# Mutating a nanobody against Mini-ribonuclease 3

The target, Mini-ribonuclease 3 from Carboxydothermus: MEAKEYSPLALAYLGDAVYELLTREYVLERYGGKMGEVHKKSVSLVNARQQALAGELIEEYLTSEEREIFRRGRNAKGNYPRNVEVVVYRRSTGLEAVFGFLYLKGNIVRIKELFGLIVKLLENQGEAR

The starting nanobody, numbered sequentially along its chain: QVQLQESGGGLVQPGGSLRLSCAASGSFNVILDWGWYRQDPGKGRELVALIGVSGIKVYAGSVKGRFTISRDNAKNTVYLEMSSLKPEDTAVYYCNARVELRSGPMRDFWGQGTQVTVSS

Co-folded model of the target and the binder:
Amino acid sequence: MEAKEYSPLALAYLGDAVYELLTREYVLERYGGKMGEVHKKSVSLVNARQQALAGELIEEYLTSEEREIFRRGRNAKGNYPRNVEVVVYRRSTGLEAVFGFLYLKGNIVRIKELFGLIVKLLENQGEAR
Amino acid sequence: QVQLQESGGGLVQPGGSLRLSCAASGSFNVILDWGWYRQDPGKGRELVALIGVSGIKVYAGSVKGRFTISRDNAKNTVYLEMSSLKPEDTAVYYCNARVELRSGPMRDFWGQGTQVTVSS
Repeated sequence: MEAKEYSPLALAYLGDAVYELLTREYVLERYGGKMGEVHKKSVSLVNARQQALAGELIEEYLTSEEREIFRRGRNAKGNYPRNVEVVVYRRSTGLEAVFGFLYLKGNIVRIKELFGLIVKLLENQGEAR
Repeated sequence: QVQLQESGGGLVQPGGSLRLSCAASGSFNVILDWGWYRQDPGKGRELVALIGVSGIKVYAGSVKGRFTISRDNAKNTVYLEMSSLKPEDTAVYYCNARVELRSGPMRDFWGQGTQVTVSS
């Protein structure tokens, strides 16, 4: 079964794990000696609101194929958590679907590129307040 | 271990141009992306431009159309071509590289910074 033949929710299911693994690796490398910060930072990067923001920031840098997967993930029907707005949930699912899609294609370099871009763009949005 | 070295900063009049360079040396598999950041005294570092391994470029809104980022993978070097410089562009400019090491996780490395001063 080709990667694009999976449902958007199936791609997002896989992409959730891919994104979390990359997040944990990044945070451990950056904050490894401060486990309180490691946990706090990991949670802040994987929550639906941050993933939705990440999706907005990188959408214009996606290839046409990746953008189609992103749109399919945003438009997918699913069970929405009570504490997350539908728009936020759908955007986070779109991003996760892209990561799941790229993983099934074996494009690990692109995954690492997109994740690094996301981190740098999110850090730029989070100027000292 | 990876070291980054910036060059090309200096004093220039408003409307002038500068070209910054940053070269990476040391042991690594690949540089996934490069970035240029700048910092005013007493403020945090602000993103200026990014370039990914695929050639994707991102610019801060304040420099779009005036600055161009490029990379030369054979030389492990990133460039920032700055034109139509304004006094507001005065800052210390830092290069950043996100590097896949031969062993271990992805890591960010930073240069020491190069001063750019735009003043009449």

All structures were predicted, and each mutation's effect was inferred from a computed score rather than measured.

## 1. Positions 50 and 98

The first design mutated the binder from L to Y at position 50 and R to Q at position 98, and was inferior by the score. In CDR2, Y50 kept leucine's contact with target K120 and added L117. In CDR3, R98 had lain against target G116 and hydrogen-bonded to the K112 backbone, while the shorter glutamine hardly reached the surface, a possible cause. The starting nanobody remained the template.

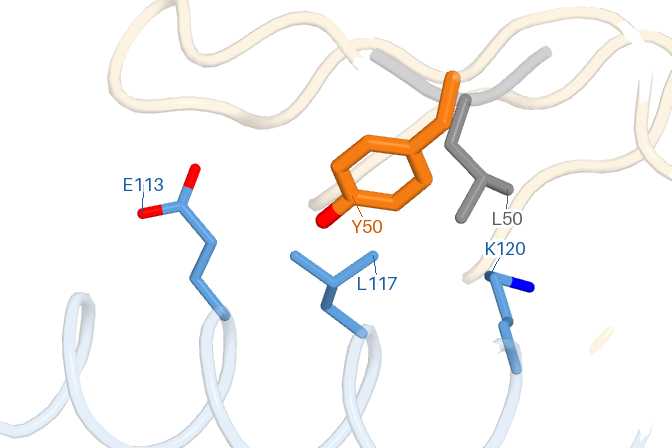
L to Y at position 50 near target E113, L117 and K120, with the old side chain gray, the new one orange and target residues blue. Each close-up shows one of several predicted models, with close polar atoms joined by dashes; the description keeps to bonds found in a majority of the models.

## 2. Positions 53 and 57

Mutating V to W at position 53 and K to R at position 57, both in CDR2, made little difference and was not adopted. Tryptophan leaned on target V109 instead of E113 but preserved the backbone hydrogen bond to E113. Either residue at 57 only grazed target Y61.

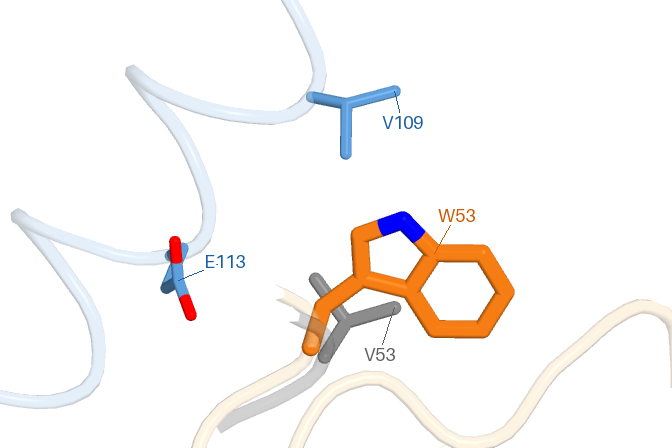
V to W at position 53, beside target V109 and E113.

## 3. Positions 53 and 54

V to N at position 53 with S to H at position 54 was expected to hurt greatly. Both original residues hydrogen-bonded to target E113, an arrangement the mutations may have disrupted. The design could not be placed reliably, however, so its contacts were unknown.

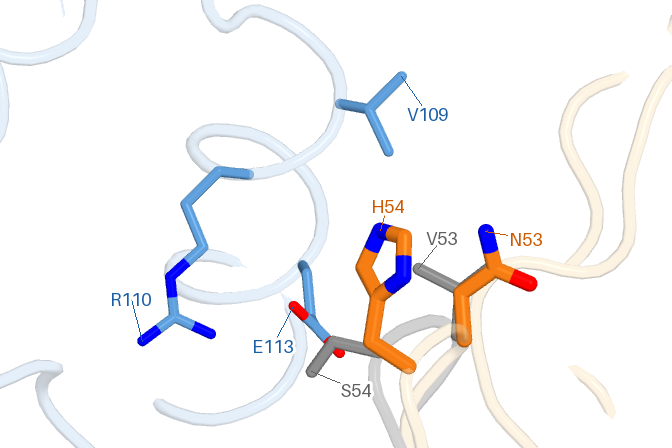
V to N at position 53 and S to H at position 54, laid onto the template's pose near target V109, R110 and E113.

## 4. Position 105

P to R at position 105 in CDR3 was superior by the score and became the template. Proline had rested against target E25 and E29, whereas arginine formed a salt bridge with E29, suggesting that positive charge suited this acidic patch. Binder L50 and I56 also gained contact with target L117, and binder M106 with target K112.

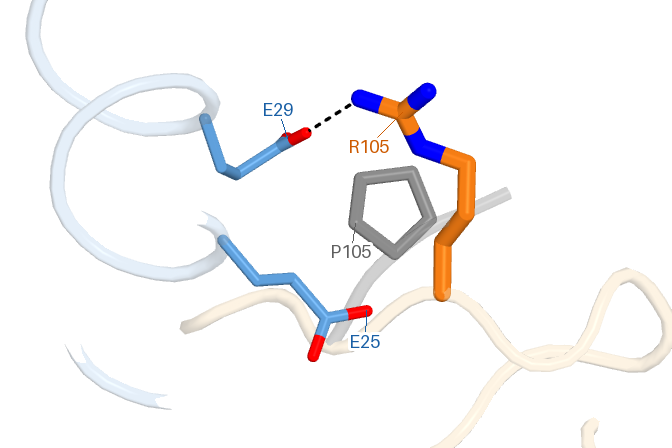
P to R at position 105, with target E25 and E29.

## 5. Positions 50 and 58

A design with L to Y at position 50 and V to L at position 58 scored as far inferior. Y50 kept the same partners, and L58 reached beyond target Y61 to L117 and L121. But binder D33 lost its salt bridge to target K120, and binder S54 its hydrogen bond to target R110. The added CDR2 bulk may have displaced these polar pairs.

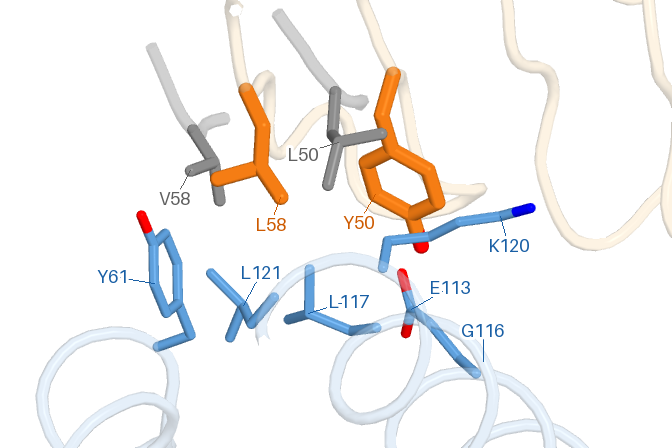
L to Y at position 50 and V to L at position 58, near target Y61, L117, K120 and L121.

## 6. Positions 100 and 106

In CDR3, E to D at position 100 with M to Q at position 106 was about neutral, and the template stood. The shorter acid still formed a salt bridge with target K112, and glutamine lay against that lysine as methionine had.

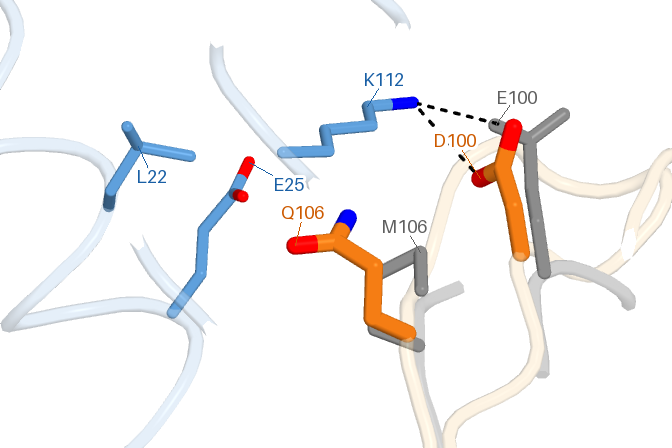
E to D at position 100 and M to Q at position 106, with target L22, E25 and K112.

## 7. Positions 33 and 58

Combining D to N at position 33 with V to L at position 58 was expected to hurt badly. Asparagine removed the CDR1 charge that had paired with target K120, and leucine enlarged the side chain facing target Y61. Either could have mattered, and no dependable pose emerged.

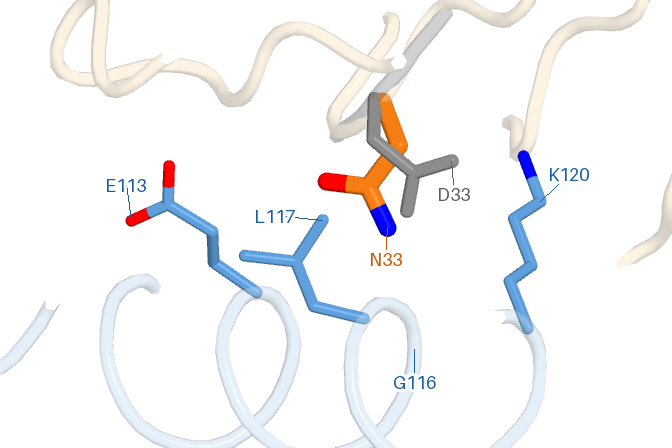
D to N at position 33, laid onto the template's pose near target E113, G116, L117 and K120.

## 8. Positions 32 and 56

L to I at position 32 and I to M at position 56 scored about level with the template and were not kept. In CDR1, I32 added target V109 and E113 to its K112 contact. In CDR2, M56 traded target Y61 for E113 and retained L117. Packing seemed simply to be redistributed.

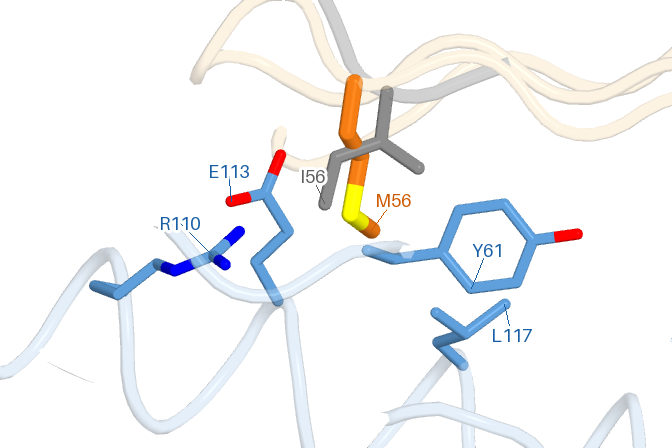
I to M at position 56, among target Y61, R110, E113 and L117.

## 9. Positions 52 and 108

G to L at position 52 with D to E at position 108 was expected to help, and both entered the template. Glycine had scarcely met target E113, while leucine gave CDR2 a side chain to rest against it. Position 108 in CDR3 stayed at the fringe, near target K120. Filling space at 52 was a plausible explanation, though neither mutation was tested alone.

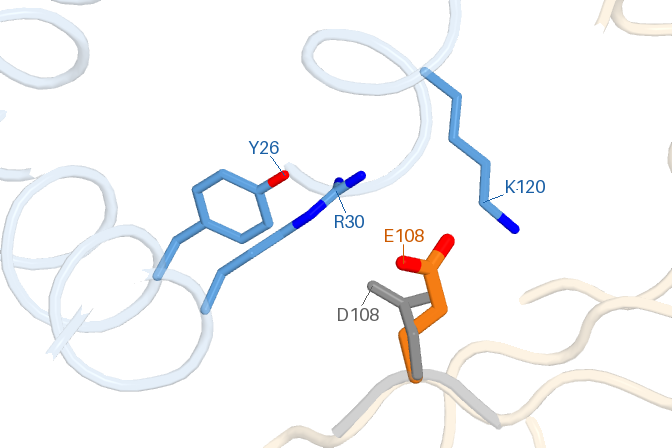
D to E at position 108, near target Y26, R30 and K120.

## 10. Positions 98 and 107

The design with R to F at position 98 and R to K at position 107 was superior by the score and became the template. F98 kept the contact with target G116 and added Y26. Glycine leaves a helix surface exposed, which may suit a flat ring. K107 added a salt bridge to its contact with target E29, and binder M106 gained target L22. Either mutation could have contributed.

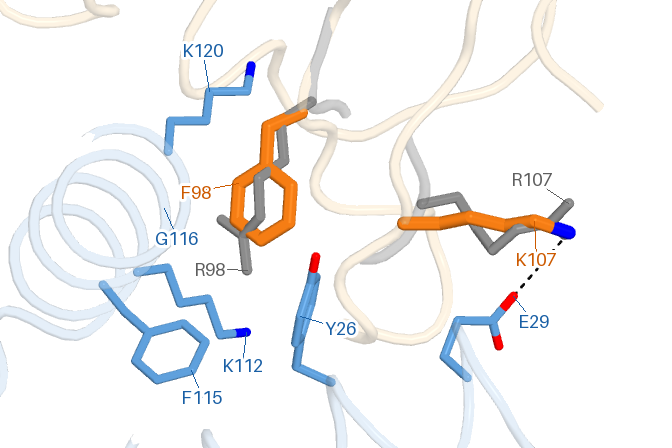
R to F at position 98 and R to K at position 107, near target Y26, E29 and G116.

## 11. Positions 33 and 98

D to E at position 33 and F to I at position 98 were together expected to hurt. The longer acid hydrogen-bonded to the target's L117 backbone but gave up the K120 salt bridge. Isoleucine touched target G116 and K120 but lost Y26. Either loss might explain the decline.

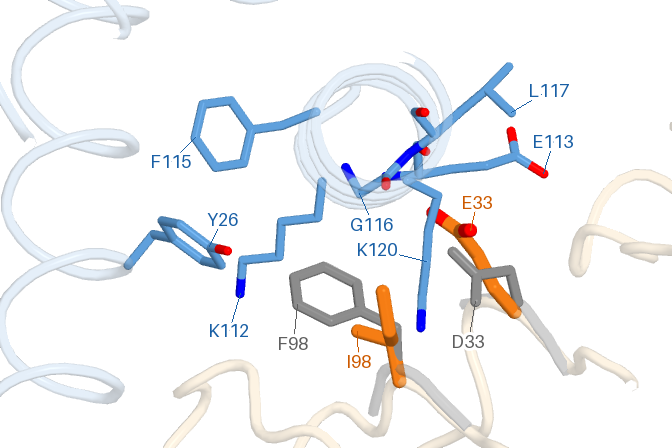
D to E at position 33 and F to I at position 98, near target Y26, G116, L117 and K120.

## 12. Position 56

I to K at position 56 left the score essentially unchanged and was not carried forward. Isoleucine had packed against target Y61, while lysine only brushed E60 and Y61, suggesting that this packing was dispensable.

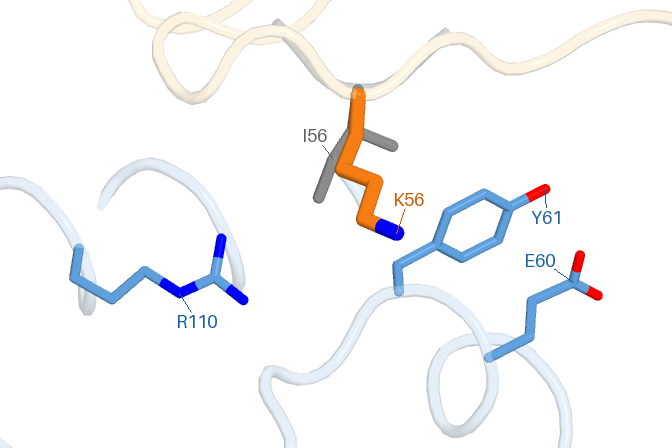
I to K at position 56, with target E60, Y61 and R110.

## 13. Positions 33 and 54

With D to W at position 33 and S to E at position 54, the design was far inferior by the score. Tryptophan covered target G116 and K120 but could not replace the salt bridge. E54 lost serine's hydrogen bonds to target E113, perhaps because the two acids repelled each other.

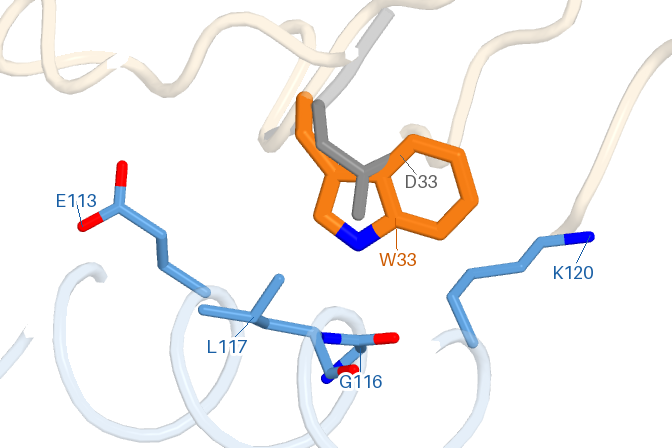
D to W at position 33, beside target E113, G116, L117 and K120.

## 14. Positions 33 and 50

Pairing D to E at position 33 with L to T at position 50 gave an inferior score. This time E33 kept the salt bridge to target K120, so that bond alone was not enough. The smaller threonine lost most of leucine's packing against K120, which may have contributed.

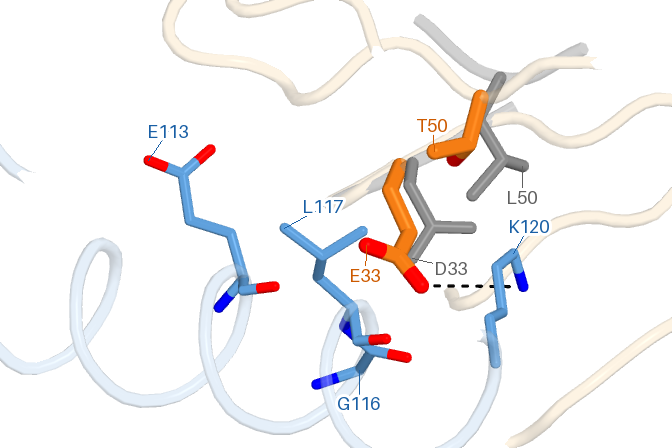
D to E at position 33 and L to T at position 50, with target E113, G116, L117 and K120.

## 15. Position 53

On its own, V to R at position 53 was expected to hurt severely. Arginine shifted onto target V109 and kept the backbone bond to E113, just as the tolerated tryptophan had, so these contacts did not explain the drop. A possible cause lay elsewhere: binder D33 lost its packing against target K120 and approached the like-charged E113.

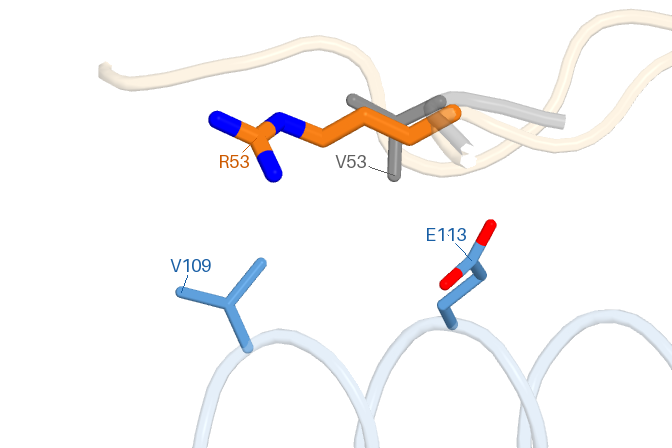
V to R at position 53, beside target V109 and E113.

## 16. Positions 54 and 98

S to N at position 54 with F to Q at position 98 was far inferior by the score. N54 lost the hydrogen bonds to target E113, and Q98 lost the ring's contacts with target Y26 and G116. Binder M106 also lost contacts with target L22, E25 and F115, suggesting that both loops had loosened.

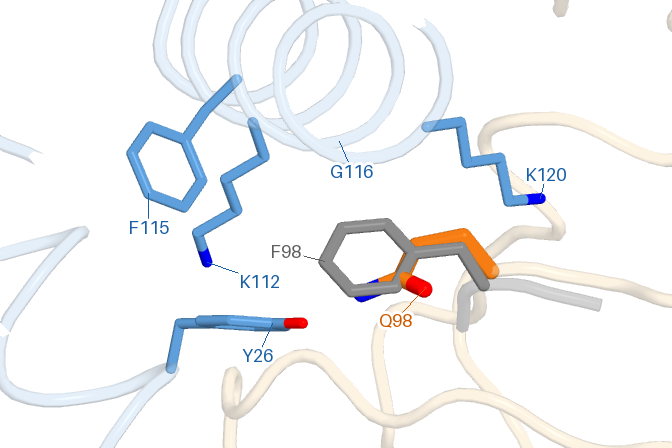
F to Q at position 98, near target Y26, G116 and K120.

## What the predictions favored

Design 10 was the best overall, far superior to the start by the score and with a confidently predicted interface. It carried G to L at position 52, R to F at position 98, P to R at position 105, R to K at position 107 and D to E at position 108.

Its sequence: QVQLQESGGGLVQPGGSLRLSCAASGSFNVILDWGWYRQDPGKGRELVALILVSGIKVYAGSVKGRFTISRDNAKNTVYLEMSSLKPEDTAVYYCNAFVELRSGRMKEFWGQGTQVTVSS

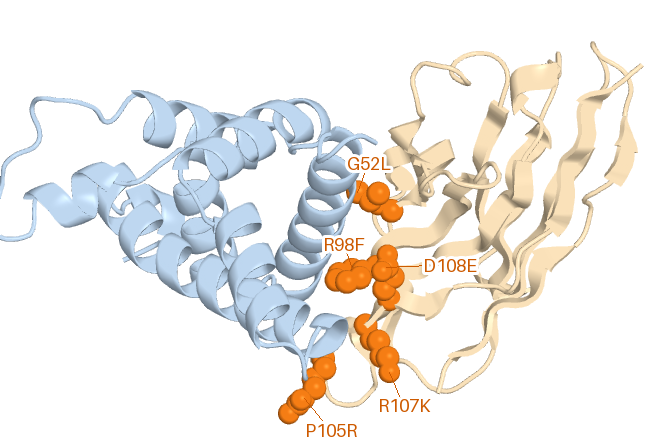
The final complex, with the target pale blue, the binder pale orange and side chains that differ from the start as orange spheres.

On this helical surface, the predictions favored matched charges around nonpolar packing. Binder acids D33 and E100 met target K120 and K112, while binder R105 and K107 faced the target's acidic E25 and E29 patch. Of the retained mutations, only arginine at 105 was tested alone.

The favored packing put an aromatic ring at binder position 98 against target Y26 and G116, and leucines at 50 and 52 against target K120, E113 and L117. An uncharged residue at 53 and a small serine at 54 supplied hydrogen bonds to target E113. Binder positions 32, 56, 100 and 106 tolerated the substitutions tried.

The predictions argued against arginine at 53. Less certainly, because these mutations came in pairs, they also argued against replacing D33, L50 or S54, enlarging V58 to leucine, or putting glutamine or isoleucine at 98.